User: What is the target?

Reply: It is a bacterial protein-N(pi)-phosphohistidine--D-fructose phosphotransferase, or one domain of it. The site is mostly helical, mixing exposed hydrophobic side chains with charged ones.

User: The binder is an antibody Fv, numbered sequentially along each chain.
Target: MYIVCVAACPTGVAHTYMAAEALEMVGRQRGHEVKVETQGGMGVENEITADDLARAGAVIIAADVAITGKERFDGMMKLECSVADPIKFGEAVFEAIEAEIANG
Starting design: VH: QVQLQQSGAELVRPGTSVKMSCKAAGYNSTYYWMGWIKQRPGHGLEWIGDINPYDGDINYNEKFKVKATLTADTSSVTAYMQLSSLTSEDSAIYYCTREDSLEGLYWGQGTLVTVSA VL: DIVMTQSPSSLAMSVGQKVTLSCKSSQSLYRKSLKKNFLAWYQQKPGQSPKMLVYFASNRASGVPDRFIGSGSGTDFTLTISSVQAEDLADYFCQQSSPYSMTFGAGTKLELK
How do they meet?

Reply: Heavy-chain loops reach target Met18, Glu21, Lys88 and Glu91, while light-chain loops reach Cys81, Asp85, Phe89 and Glu100. All structures and binding effects here are computed predictions rather than experimental measurements.

User: What happens with heavy-chain Asp50Glu and light-chain Ser33Arg?

Reply: Predicted affinity decreases sharply. Asp50 forms a salt bridge with target Lys88, and Ser33 touches Cys81 and hydrogen-bonds to Asp85. Both replacements have suitable charges but may be too long. The variant has no reliable pose to check this against.

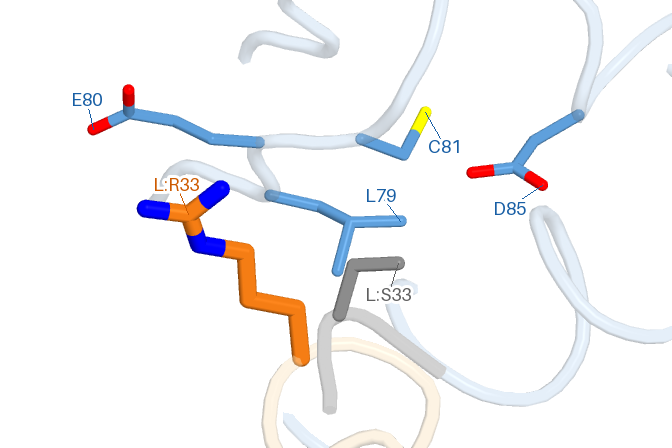
Light-chain Ser33Arg near target Cys81 and Asp85, with the old side chain gray, the new one orange and target residues blue. Throughout, dashed lines are the polar contacts of just the one model drawn; the discussion ignores those that don't recur across predictions.

User: And heavy-chain Glu99Met with light-chain Phe38Gly?

Reply: This pair is predicted to destabilize the complex greatly, leaving its geometry uncertain. Methionine cannot replace Glu99's salt bridge to target Lys88, and glycine removes the ring that rests against Phe89. Either loss could matter.

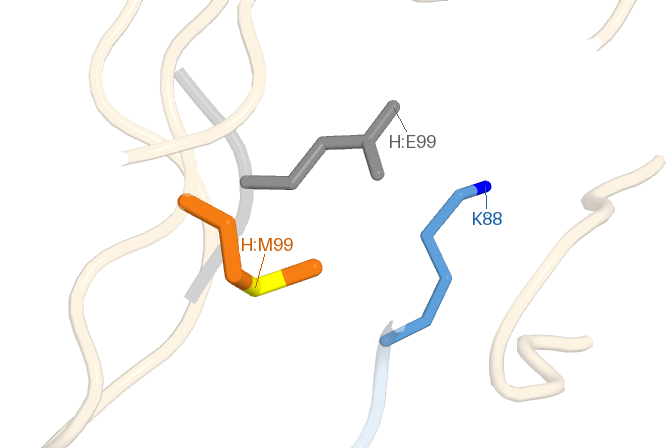
Heavy-chain Glu99Met near target Lys88, overlaid on the earlier pose.

User: What about heavy-chain Asp57Phe and light-chain Ser97Lys?

Reply: Predicted affinity increases, making this the best design so far, and both edits carry forward. The partners stay the same: target Met18 for position 57 and Phe89 for 97. A phenyl ring plausibly suits methionine better than a carboxylate does, and lysine's hydrocarbon stem may cover more of Phe89.

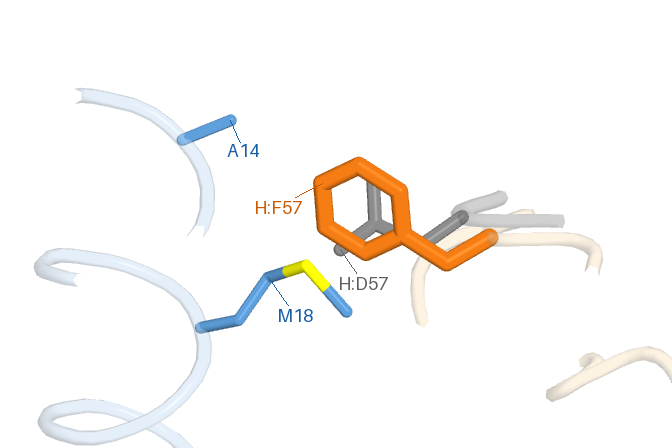
Heavy-chain Asp57Phe near target Ala14 and Met18.

User: Suppose the light chain takes Phe38Val and Lys97Met.

Reply: A large decrease in predicted affinity follows. Both outgoing residues contact target Phe89, and the model cannot place the variant with certainty. The replacements are hydrophobic, so hydrophobicity alone seems insufficient here.

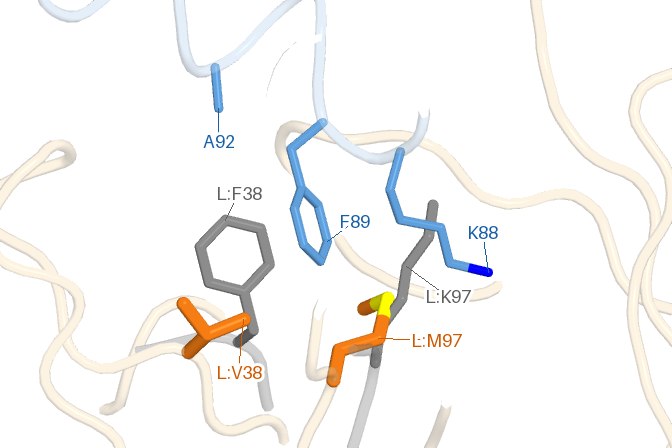
Light-chain Lys97Met and Phe38Val near target Lys88, Phe89 and Ala92.

User: How do heavy-chain Tyr31Leu and Glu99Trp fare?

Reply: They are predicted to destabilize the complex severely. Leu31 loses tyrosine's contacts with target Ala22 and Met25. Trp99 lies against Lys88 and Phe89 but cannot form the salt bridge. Elsewhere, heavy-chain Phe57 gains contact with target His15 and light-chain Tyr100 hydrogen-bonds to Asp64, while hydrogen bonds to Glu91 and Asp85 disappear. The bulky indole may be shifting the interface.

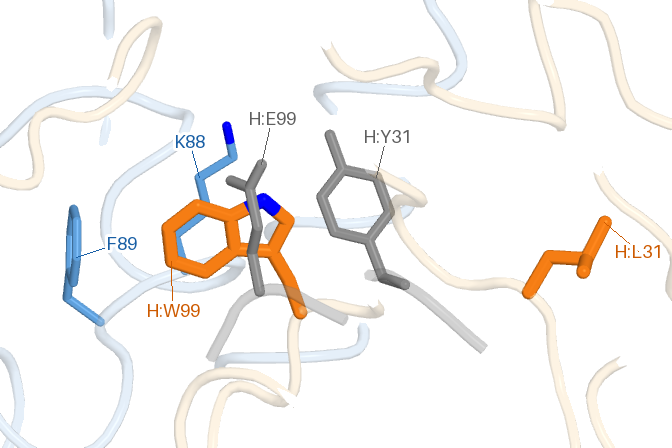
Heavy-chain Tyr31Leu and Glu99Trp with target Lys88 and Phe89, the old binder overlaid on the new pose.

User: What do heavy-chain Phe57Leu and light-chain Lys97Gln do?

Reply: Predicted affinity decreases steeply, and no dependable pose emerges. The ring beside target Met18 and the lysine beside Phe89 both go. Aromatic surface, lysine's reach or its charge could matter, but the paired edits cannot separate these.

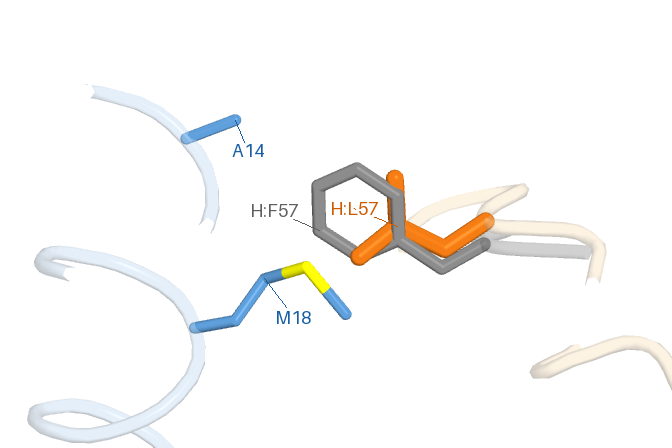
Heavy-chain Phe57Leu near target Ala14 and Met18, overlaid on the earlier pose.

User: And heavy-chain Asp50Tyr with Leu102Pro?

Reply: The design is predicted to destabilize the complex greatly. Tyrosine removes a charge partner of target Lys88. Leu102 lies along Glu91, Ala92 and Glu95, and proline may distort its loop, though the new arrangement is unresolved.

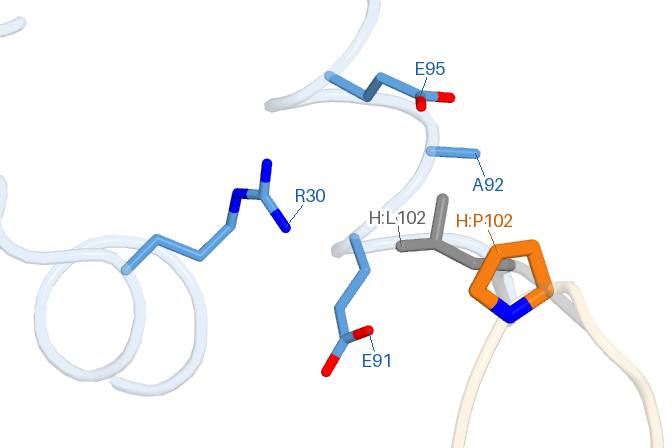
Heavy-chain Leu102Pro near target Glu91, Ala92 and Glu95, overlaid on the earlier pose.

User: What about heavy-chain Tyr31Arg and light-chain Pro99Arg?

Reply: Predicted affinity decreases by a wide margin. Tyr31 meets target Ala22 and Met25, and Pro99 meets Ala84 and Phe89. Long, charged side chains probably suit these nonpolar patches poorly, although their placement is uncertain.

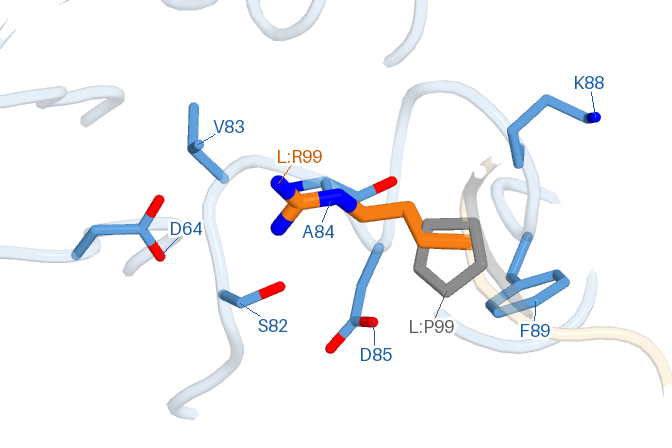
Light-chain Pro99Arg near target Ala84 and Phe89, overlaid on the earlier pose.

User: How does heavy-chain Asp50Glu do alongside light-chain Leu34Arg?

Reply: Together they are predicted to destabilize the complex strongly, with no trustworthy pose. Leu34 nestles among target Asp85, Phe89, Ala92 and Val93, a largely hydrophobic spot where arginine could be hard to bury. Glu50 keeps its charge but may overshoot Lys88.

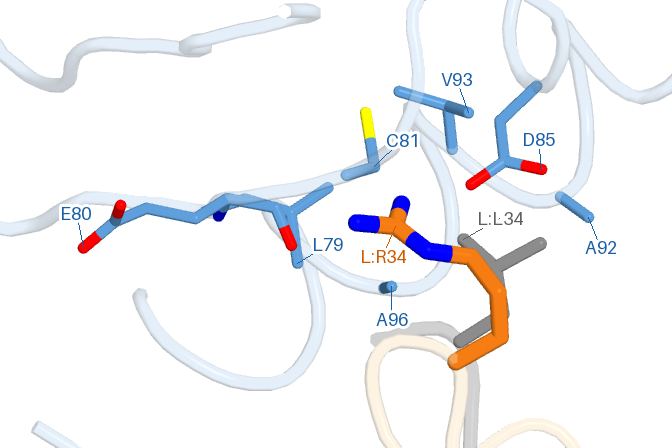
Light-chain Leu34Arg near target Asp85, Ala92 and Val93, overlaid on the earlier pose.

User: What happens with heavy-chain Asp55Leu and Asp100Asn?

Reply: These edits are predicted to stabilize the complex, and both enter the best design so far. Asp55 sits close to target Glu21, a like charge, whereas Leu55 rests against Glu21 and Ala22. Asp100 has no consistent contact, and Asn100 only grazes Glu91. Less repulsion is a likely explanation. Heavy-chain Tyr31 also gains a hydrogen bond to the target's Ile87 backbone, while Trp33 loses contact with Met18.

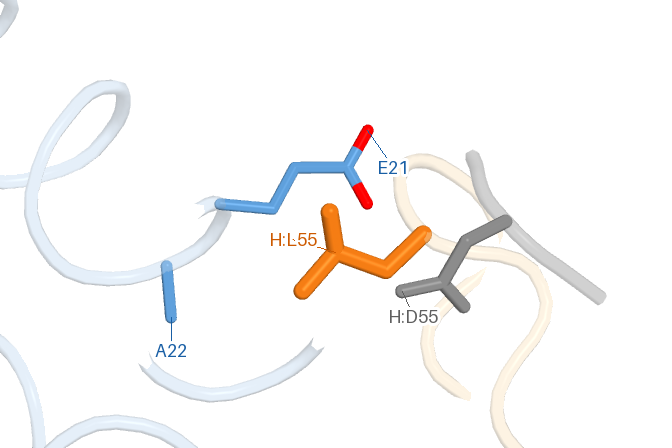
Heavy-chain Asp55Leu near target Glu21 and Ala22.

User: And heavy-chain Glu99Gln with Ser101Arg?

Reply: Predicted affinity decreases. Gln99 trades the salt bridge with target Lys88 for a hydrogen bond to its backbone. Arg101 gives up serine's Phe89 contact and hydrogen bonds to the Glu91 and Ala92 backbone, and approaches the similarly charged Arg30. Heavy-chain Glu103 picks up Phe89 and Ala92, but Leu102 leaves Glu91 and Glu95.

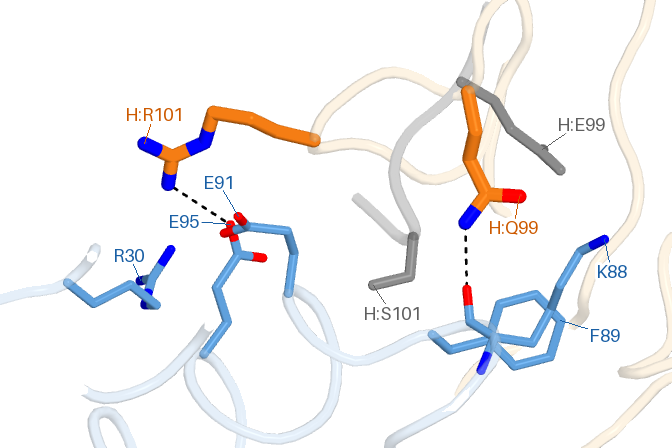
Heavy-chain Ser101Arg and Glu99Gln near target Arg30 and Lys88, the old binder overlaid on the new pose.

User: What about light-chain Pro99Thr and Tyr100Phe?

Reply: The pair is predicted to destabilize the complex. Both positions still touch target Ala84, but threonine lacks proline's contact with Phe89. That loss may be the cause, as the contacts show no role for the missing tyrosine hydroxyl.

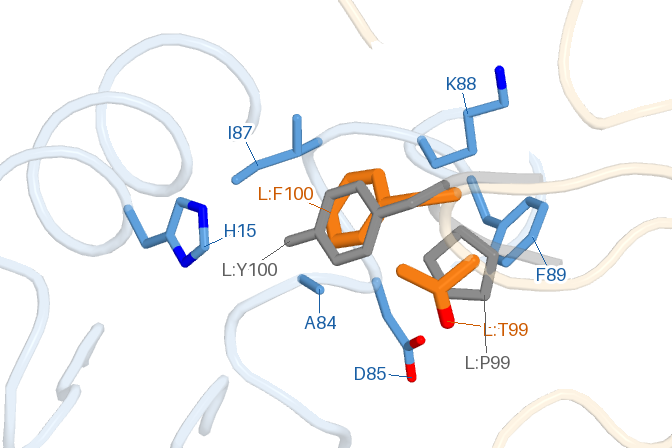
Light-chain Pro99Thr and Tyr100Phe near target Ala84 and Phe89.

User: How do heavy-chain Ser101Glu and light-chain Lys35Asn fare?

Reply: Predicted affinity is essentially unchanged, and neither edit is kept. Glu101 retains target Phe89, adds side-by-side contact with Glu91, and hydrogen-bonds to the backbone of Gly90 and Glu91 instead of Glu91 and Ala92. Asn35 loses lysine's salt bridge to Glu100. The effects may be small, or may cancel.

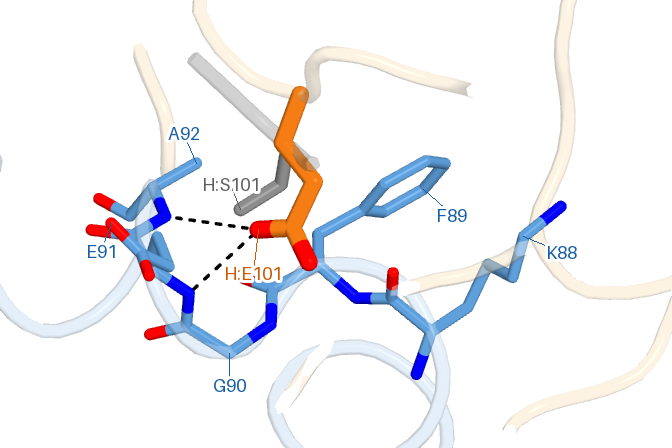
Heavy-chain Ser101Glu near target Phe89, Gly90, Glu91 and Ala92.

User: And heavy-chain Thr30Ser with light-chain Ser33Ala?

Reply: Predicted affinity increases, so the best design so far takes both. Thr30 hydrogen-bonds to target Gln29; Ser30 does so through its backbone and also touches Met25. Ala33 stays against Cys81 but gives up the hydrogen bond to Asp85, which therefore seems dispensable. The contacts do not clearly explain the gain.

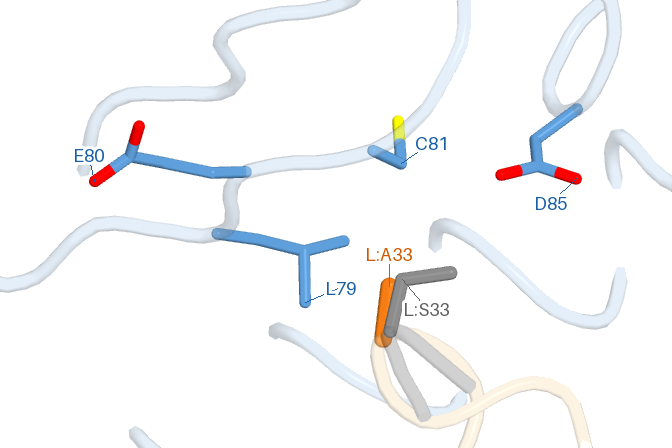
Light-chain Ser33Ala near target Cys81 and Asp85.

User: What do light-chain Ala33His and Met102Asp do?

Reply: They are predicted to destabilize the complex. His33 keeps target Cys81 and restores a hydrogen bond to Asp85, while Asp102 loses methionine's faint contact with Lys88. Heavy-chain Trp33 gains a hydrogen bond to the Ile87 backbone, but heavy-chain Leu55 loses Met25 and light-chain Arg31 loses its hydrogen bond to Ser82. Histidine may crowd its loop, or the new charge may be unwelcome.

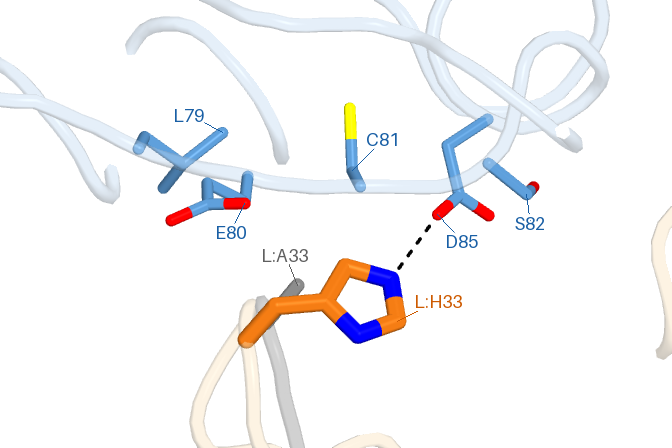
Light-chain Ala33His near target Cys81, Ser82 and Asp85.

User: Which design is best overall?

Reply: The one carrying heavy-chain Thr30Ser, Asp55Leu, Asp57Phe and Asp100Asn with light-chain Ser33Ala and Ser97Lys. Its predicted affinity is far above the starting design's, and its interface is modelled with confidence.
Sequence: VH: QVQLQQSGAELVRPGTSVKMSCKAAGYNSSYYWMGWIKQRPGHGLEWIGDINPYLGFINYNEKFKVKATLTADTSSVTAYMQLSSLTSEDSAIYYCTRENSLEGLYWGQGTLVTVSA VL: DIVMTQSPSSLAMSVGQKVTLSCKSSQSLYRKALKKNFLAWYQQKPGQSPKMLVYFASNRASGVPDRFIGSGSGTDFTLTISSVQAEDLADYFCQQKSPYSMTFGAGTKLELK

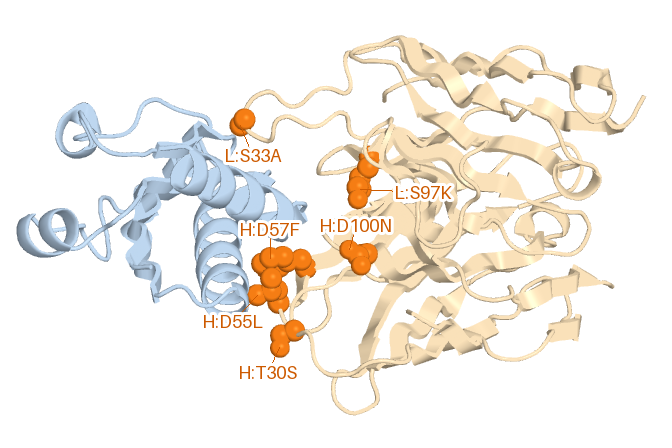
The final complex, target pale blue and binder pale orange, with side chains that differ from the start as orange spheres.

User: So what does this target want from a binder?

Reply: Edits came in pairs, so individual preferences are inferences. The predictions favor acidic partners for target Lys88, namely heavy-chain Asp50 and Glu99. They favor surrounding target Phe89 with the rings and hydrocarbon stems of light-chain Arg31, Leu34, Phe38, Lys97 and Pro99.

Along the target helix from Met18 to Val26, they favor aromatic or hydrophobic side chains: heavy-chain Tyr31, Leu55 and Phe57. Light-chain position 33 does best small. Light-chain Arg31, Lys36 and Lys35 pair with target Asp85, Glu95 and Glu100 respectively, though the last pairing may be expendable.

The predictions argue against an acid at heavy-chain 55 beside target Glu21, arginine on the nonpolar patches or near target Arg30, and giving up either salt bridge to Lys88.